# Shaping a nanobody against a Prochlorococcus phosphorylase

The target is pyrimidine/purine nucleoside phosphorylase from Prochlorococcus marinus.

Target sequence: MIQKKTLGVMLEGGYEFKTASRKLMQIHSGKLNVKIEGDQDWTFITEGMDFNVPKNSSFCLEVLELVNYTCSYFDD

Starting nanobody, numbered sequentially along the chain: EVQLVESGGGLVRAGGSLRLSCAASLRASEFDISQMGWFRQDPGKEREFVAAIDWFDGSTSYPDSVKGRFTISKDNARNAVYLQMNNLKPEDTAVYYCAVGWSSGLVPSNFDYWGQGTQVTVSS

Co-folded model of the target and the binder:
């Protein structure tokens, strides 16, 4: 069940996120590489793509081109 | 009107620690903020993202430059956010600003109100 949905922007650079609730990240513009906790390799994401991050987890981003995104929060 | 008051800055030697605090004067009708965060700025440069915490679920985010060294936390009862800064480096020297926003995102324009800043100086 979706509890919240937000719009956001990230500049080029590296980031670390720690999730509480499960998140769906939908990329509307820009380019990034993502590595979710437990993955061996980075995955390239660009506009029109998305990725899901489990609750109580973490993920790293390498933002290659300024990203506009939607973040959806799930209670499950 | 939202007012933000930072504290905890100062002079510390490299390898040391500081804990910044920021209290927000929020009315009950303003409790639906999206996030609070910290930025830092050197003279003549743009404000750099340092840390943010989601006010809804407590999720956190950091740039690679501070990951593993800085930890953001919140106290909802006091409308406060804290930044624990460990293993400080001379490169961390800057004015640190607390900020609050009703939107998501990690650029300065995503934050609606800012504090006056607190100086952190890290000596070698």
């Amino acid at each position: 069940m979706i509890q919240k949905k937000t719009l956001g922007v990230m500049l080029e650079g590296g980031y670390e996120f720690k999730t509480a609730s499960r998140k769906l990240m939908q990329i509307h513009s820009g380019k990034l590489n993502v590595k979710i906790e437990g993955d061996q390799d980075w995955t390239f994401i660009t506009e029109g793509m998305d990725f899901n991050v489990p609750k109580n987890s973490s993920f790293c981003l390498e933002v290659l081109e300024l990203v506009n995104y939607t973040c959806s929060y799930f209670d499950d | 009107e939202v007012q933000l008051v930072e504290s905890g800055g100062g002079l510390v030697r490299a390898g040391g620690s500081l804990r910044l605090s920021c209290a927000a004067s929020l009315r009950a009708s303003e409790f639906d903020i999206s996030q609070m965060g910290w930025f830092r700025q050197d003279p003549g440069k743009e404000r750099e993202f340092v840390a943010a915490i989601d006010w809804f679920d407590g999720s956190t985010s950091y740039p690679d430059s501070v990951k593993g060294r800085f930890t953001i936390s919140k106290d909802n009862a006091r409308n406060a956010v804290y930044l624990q800064m460990n293993n400080l480096k001379p490169e961390d020297t800057a004015v640190y600003y607390c900020a609050v926003g009703w939107s998501s995102g990690l650029v300065p324009s995503n934050f609606d109100y800012w504090g006056q800043g607190t100086q952190v100086t890290v000596s070698s």

All structures and outcomes here are computed, and none has been tested by experiment.

## CDR3 and its surroundings

The binder's L106, in CDR3, forms a backbone hydrogen bond with the target's V9 and rests against M10, Y15 and F17. Does L106I favour or disfavour binding? It is predicted to disfavour it, so the starting design remains the reference, the design to beat. The candidate has no reliable pose. Isoleucine branches closer to the backbone than leucine, which may suit this hydrophobic patch less well.

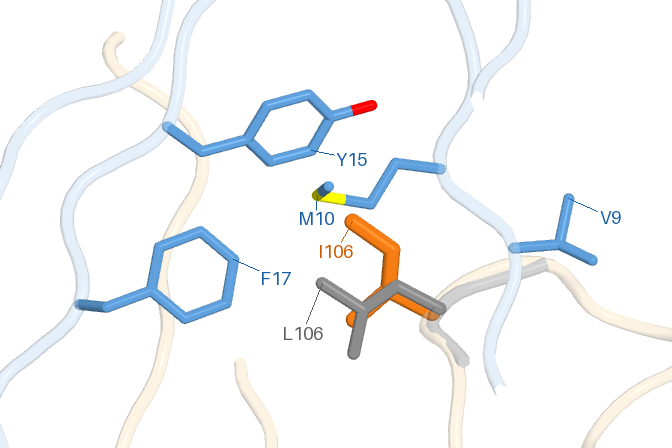
L106I beside the target's V9, M10, Y15 and F17, with the old side chain gray, the new one orange and target residues blue. Dashes in these pictures mark polar contacts in a single prediction; the text follows the consensus of the predictions, so the two can differ.

The binder's W55, in CDR2, has no lasting target contact, and N110, in CDR3, only grazes the target's V9. Would W55I with N110D be worth keeping? Yes, predicted binding improves, and this becomes the reference. I55 still makes no steady contact, but D110 hydrogen-bonds to the V9 backbone, and the binder's S34 gains a hydrogen bond to the target's K4. The new bonds may help, though neither substitution is tested alone.

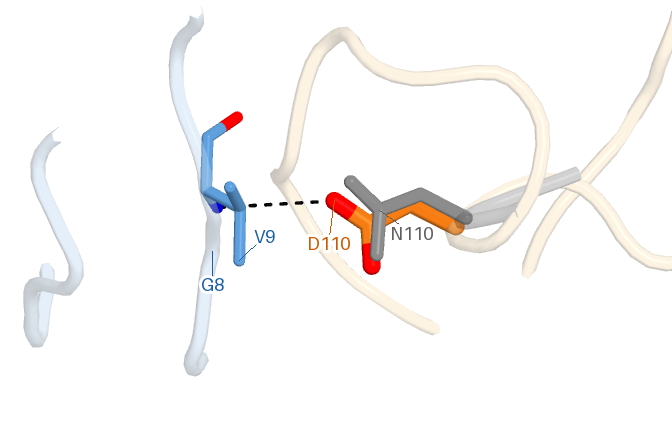
N110D near the target's G8 and V9.

Next door, the binder's S109 makes no consistent contact. Would S109E strengthen the grip? Yes, in the model it does, and the reference takes it on. E109 does not engage the target either, so the contacts leave this gain unexplained.

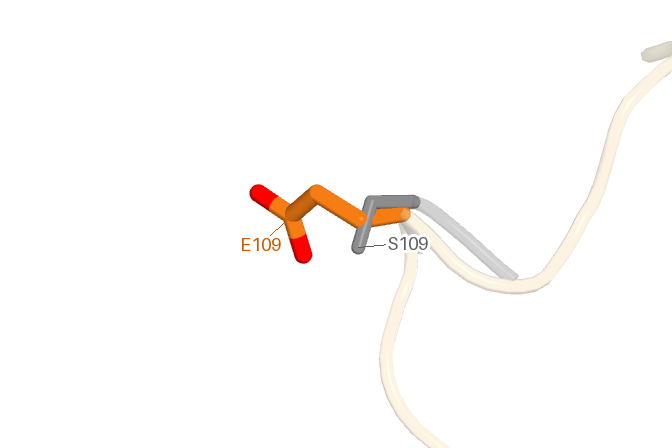
S109E, with no target residue close enough to draw.

## The polar and hydrophobic patches

In CDR2, the binder's D57 lies against the target's A20, S21 and Y73, hydrogen-bonds to S21's side chain and backbone, and forms a salt bridge with K23. Where does D57I land relative to the reference? Far below it, with no dependable predicted pose. Isoleucine offers neither charge nor side-chain hydrogen bonds, which probably leaves S21 and K23 without their partner.

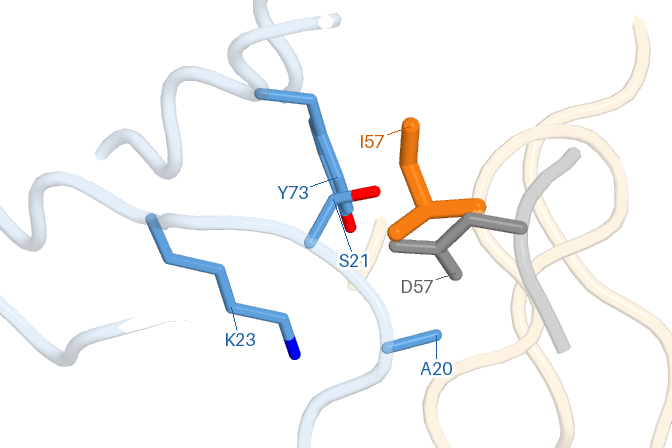
D57I among the target's A20, S21, K23 and Y73.

Back in CDR3, does L106E help or hinder at the binder position that covers the target's M10, Y15 and F17? It is predicted to hinder binding severely, and no trustworthy pose emerges. Burying a carboxylate among nonpolar side chains likely costs its contact with water and gives little back.

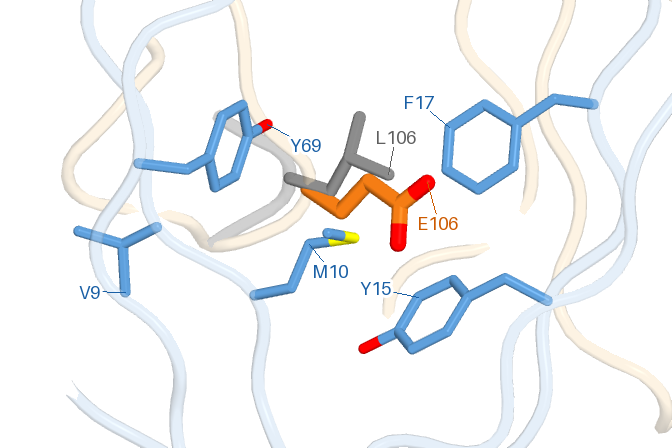
L106E laid onto the earlier pose, near the target's V9, M10, Y15, F17 and Y69.

The binder's S103 just brushes the target's L7. Is S103R worth adopting together with L106E, which again replaces the leucine on that patch? No, computed binding declines sharply, and the pose is again uncertain. L106E does as much alone, so we learn only that arginine does not rescue it.

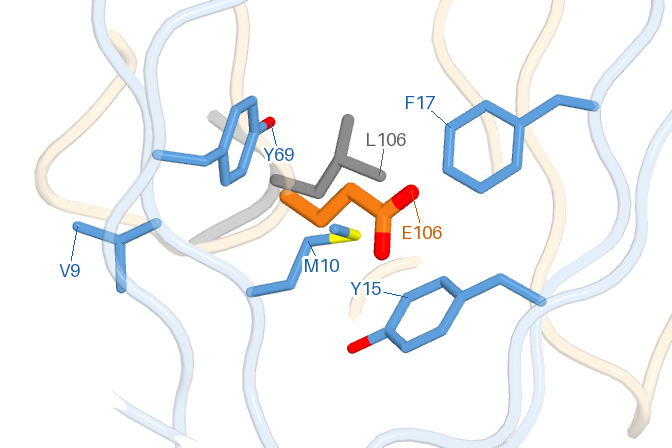
L106E from the paired candidate, laid onto the earlier pose near the target's V9, M10, Y15, F17 and Y69.

In CDR2, the binder's S59 hydrogen-bonds to the target's K23 and the backbone of A20. Would S59R tighten the hold? No, the predicted hold is much weaker, with no convincing pose. A long, positive side chain may crowd the site and repel K23.

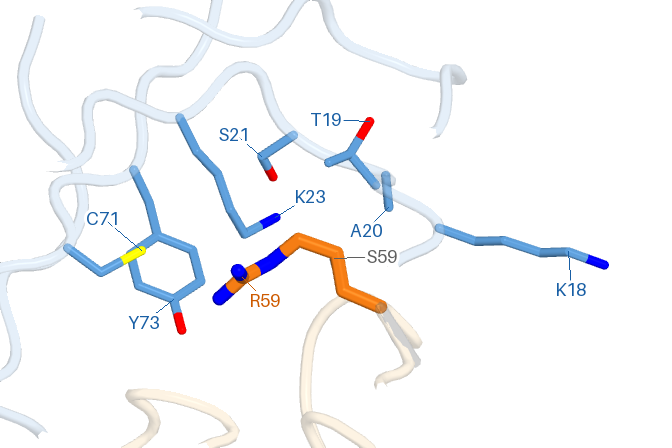
S59R laid onto the earlier pose, near the target's A20, S21 and K23.

The binder's L106 still meets the target's V9, M10, Y15 and F17. How does L106I compare now that the reference carries W55I, S109E and N110D? It is predicted to fall far below. This time there is a pose: I106 keeps the V9 bond and touches M10 and Y15, but loses F17. Elsewhere, the binder's D64 gains a hydrogen bond to the Y15 backbone and S104 leans on the target's T6, without making up the difference. Leucine's reach toward F17 appears to matter.

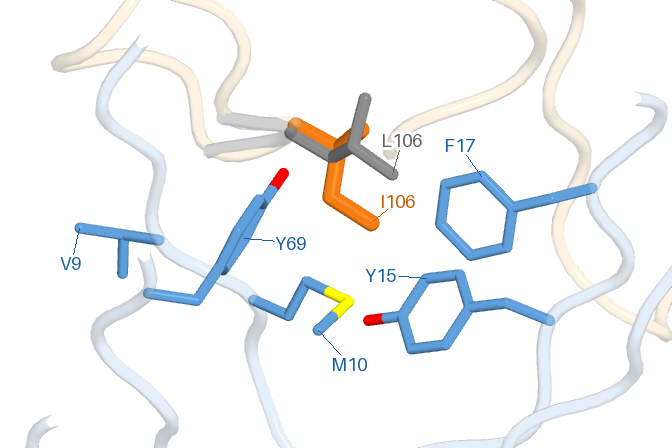
L106I beside the target's V9, M10, Y15, F17 and Y69.

## Along the target's N-terminal strand

The binder's D54 forms a salt bridge with the target's K4 and both touches and hydrogen-bonds to Y73, while V107 sits against the target's V9, M10 and L11. Do D54S and V107A together favour binding? They are predicted to disfavour it. S54 loses K4 and scarcely reaches Y73. A107 adds a backbone hydrogen bond with V9 but loses M10. Either shortened side chain could be responsible.

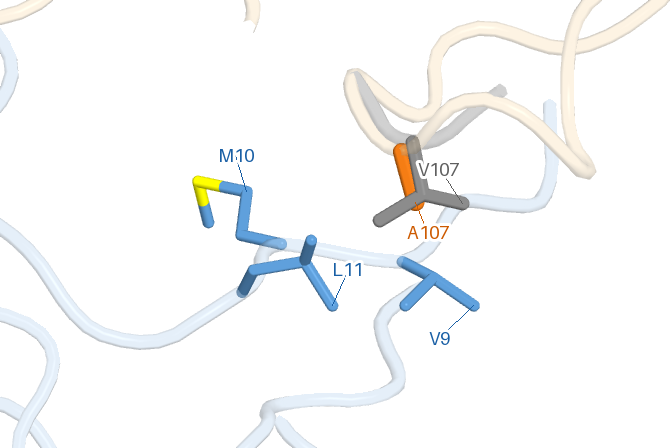
V107A beside the target's V9, M10 and L11.

The binder's G105 skims the target's L7, G8, V9 and Y69. Would G105F be worth keeping? No, modelled binding drops steeply. F105 only grazes V9 and Y69, and the bond from the binder's S34 to the target's K4 disappears. Glycine may be what lets the loop lie close to the strand.

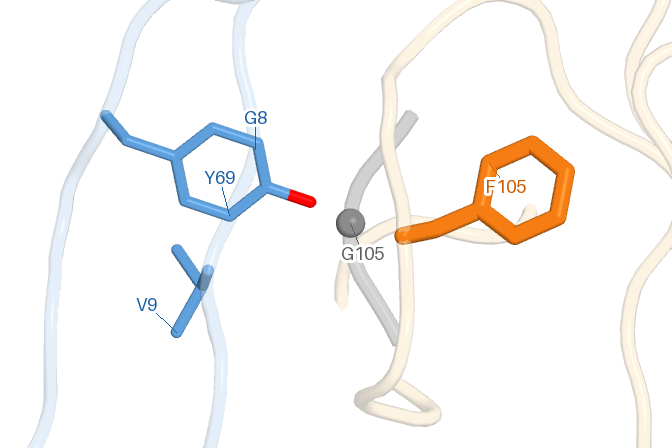
G105F near the target's G8, V9 and Y69.

While the binder's S103 lightly touches the target's L7, S104 hydrogen-bonds to T6, the L7 backbone and Y69. Would S103M with S104Y firm up the grip? No, it is predicted to weaken greatly, and the candidate finds no reliable pose. Tyrosine may be unable to reproduce serine's short-range bonds, but methionine's bulk could also contribute.

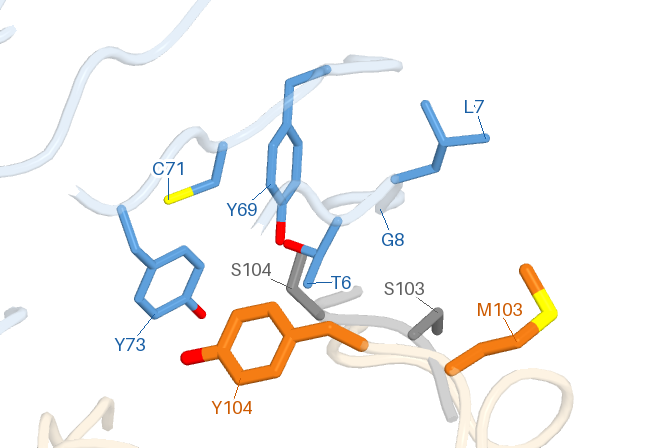
S103M and S104Y near the target's T6, L7, G8 and Y69.

Where does S103G land, removing the side chain from the binder residue that brushes the target's L7? Above the reference in the prediction, so it is carried forward. G103 makes only faint contact with the target's T6 and L7. That hardly explains the gain, though extra backbone freedom may help the loop settle.

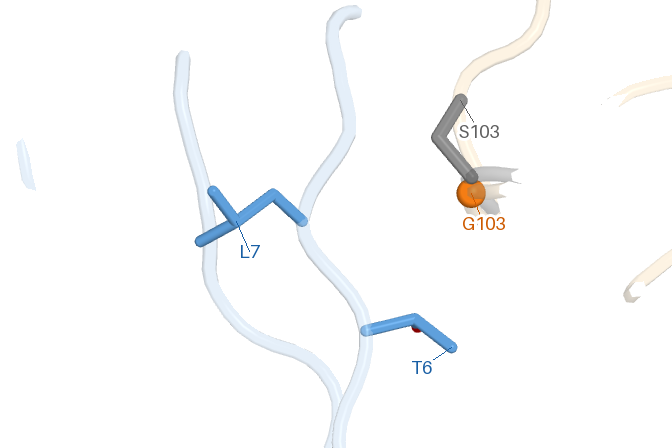
S103G beside the target's T6 and L7.

In CDR1, the binder's I33 has no steady contact with the target. Is I33D good or bad for binding? It is predicted to be good, and joins the reference. The backbone of D33 hydrogen-bonds to the target's K4, while the binder's S34 gives up its own bond to that lysine. A nearby negative charge may suit K4, although no salt bridge from D33 appears.

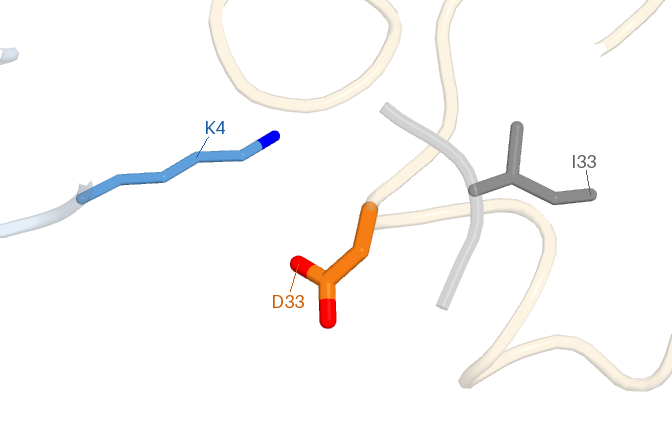
I33D near the target's K4, with the old binder laid onto the new pose.

The binder's F56 rests on the target's Q3, K4 and Y73, and V107 on V9, M10 and L11. Is F56Y with V107I worth adopting? Not especially: computed binding barely changes, and the reference stands. Y56 loses Q3 and I107 loses M10, but each keeps its other partners, probably because both retain much of the original chemistry.

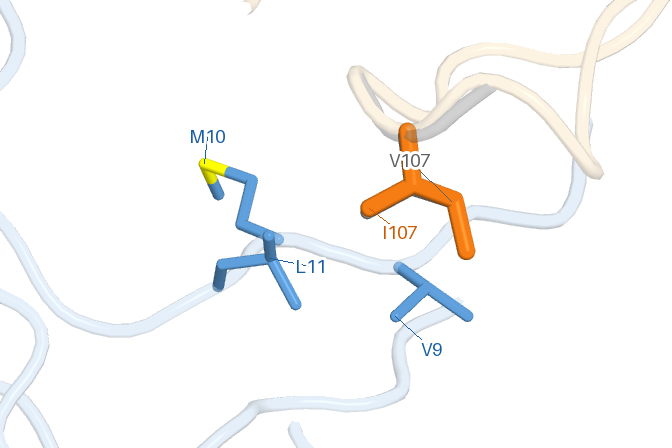
V107I beside the target's V9, M10 and L11.

## CDR2 beside K18 and K23

Would S59D improve the grip where the binder's serine bonds to the target's K23 and A20 backbone? No, predicted binding stays roughly level, so serine remains. D59 keeps the A20 bond, touches the target's T19 and forms a salt bridge with K23. However, the binder's D57 loses its packing against A20 and S21 and its bond to the S21 backbone. The gains and losses seem to cancel.

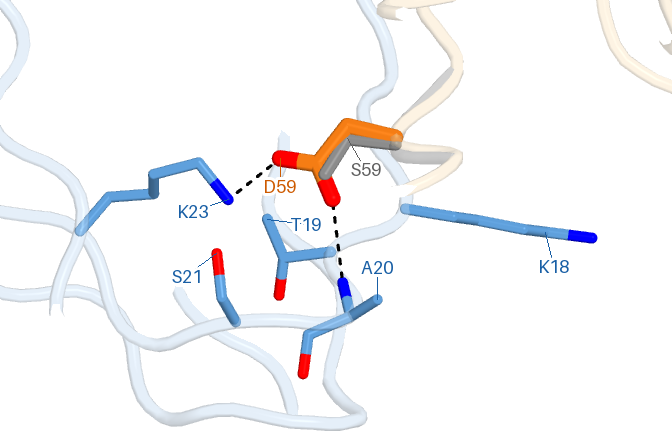
S59D among the target's K18, T19, A20, S21 and K23.

The binder's T60 shares a backbone hydrogen bond with the target's K18. Where does T60I land? On par with the reference in the model, and it is not carried forward. I60 keeps the bond and adds packing against K18. The position probably contributes mainly through its backbone.

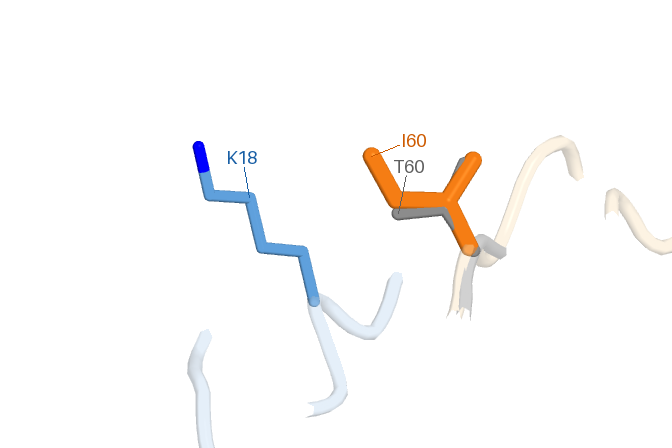
T60I beside the target's K18.

## The whole interface

The best design carries I33D, W55I, S103G, S109E and N110D. Its interface is modelled with confidence, and it is predicted to bind far better than the starting nanobody.

Its sequence: EVQLVESGGGLVRAGGSLRLSCAASLRASEFDDSQMGWFRQDPGKEREFVAAIDIFDGSTSYPDSVKGRFTISKDNARNAVYLQMNNLKPEDTAVYYCAVGWGSGLVPEDFDYWGQGTQVTVSS

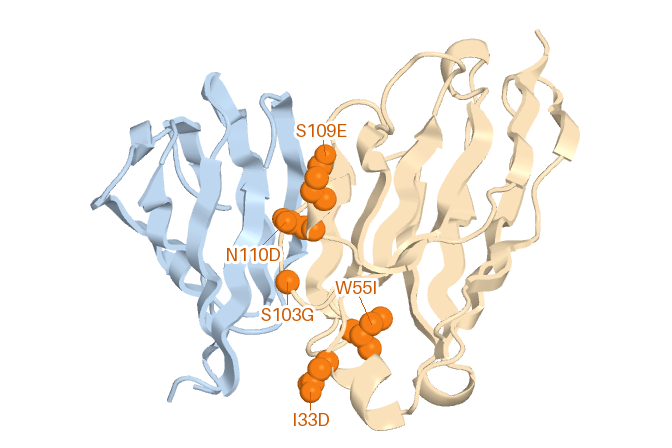
The final complex, with the target pale blue, the binder pale orange and side chains that differ from the start as orange spheres.

The predictions favour a binder that follows two stretches of target backbone. Binder residues S104, L106 and D110 hydrogen-bond to the target's L7 and V9, while T60, Y62 and D64 pair with its K18, E16 and G14. Leucine at binder position 106 suits the target's M10, Y15 and F17, with valine at 107 covering V9 through L11. On the polar side, the models favour aspartate at 57 for the target's S21 and K23, and serine or aspartate at 59. The binder's D54 and an aromatic ring at 56 meet the target's Y73, though both are only varied in paired substitutions.

The predicted gains come around this core, with glycine at 103 and acidic residues at 33, 109 and, alongside W55I, 110. The models argue against isoleucine or glutamate at 106, a hydrophobic replacement at 57, arginine at 59, and bulky side chains in the 103 to 105 stretch of CDR3.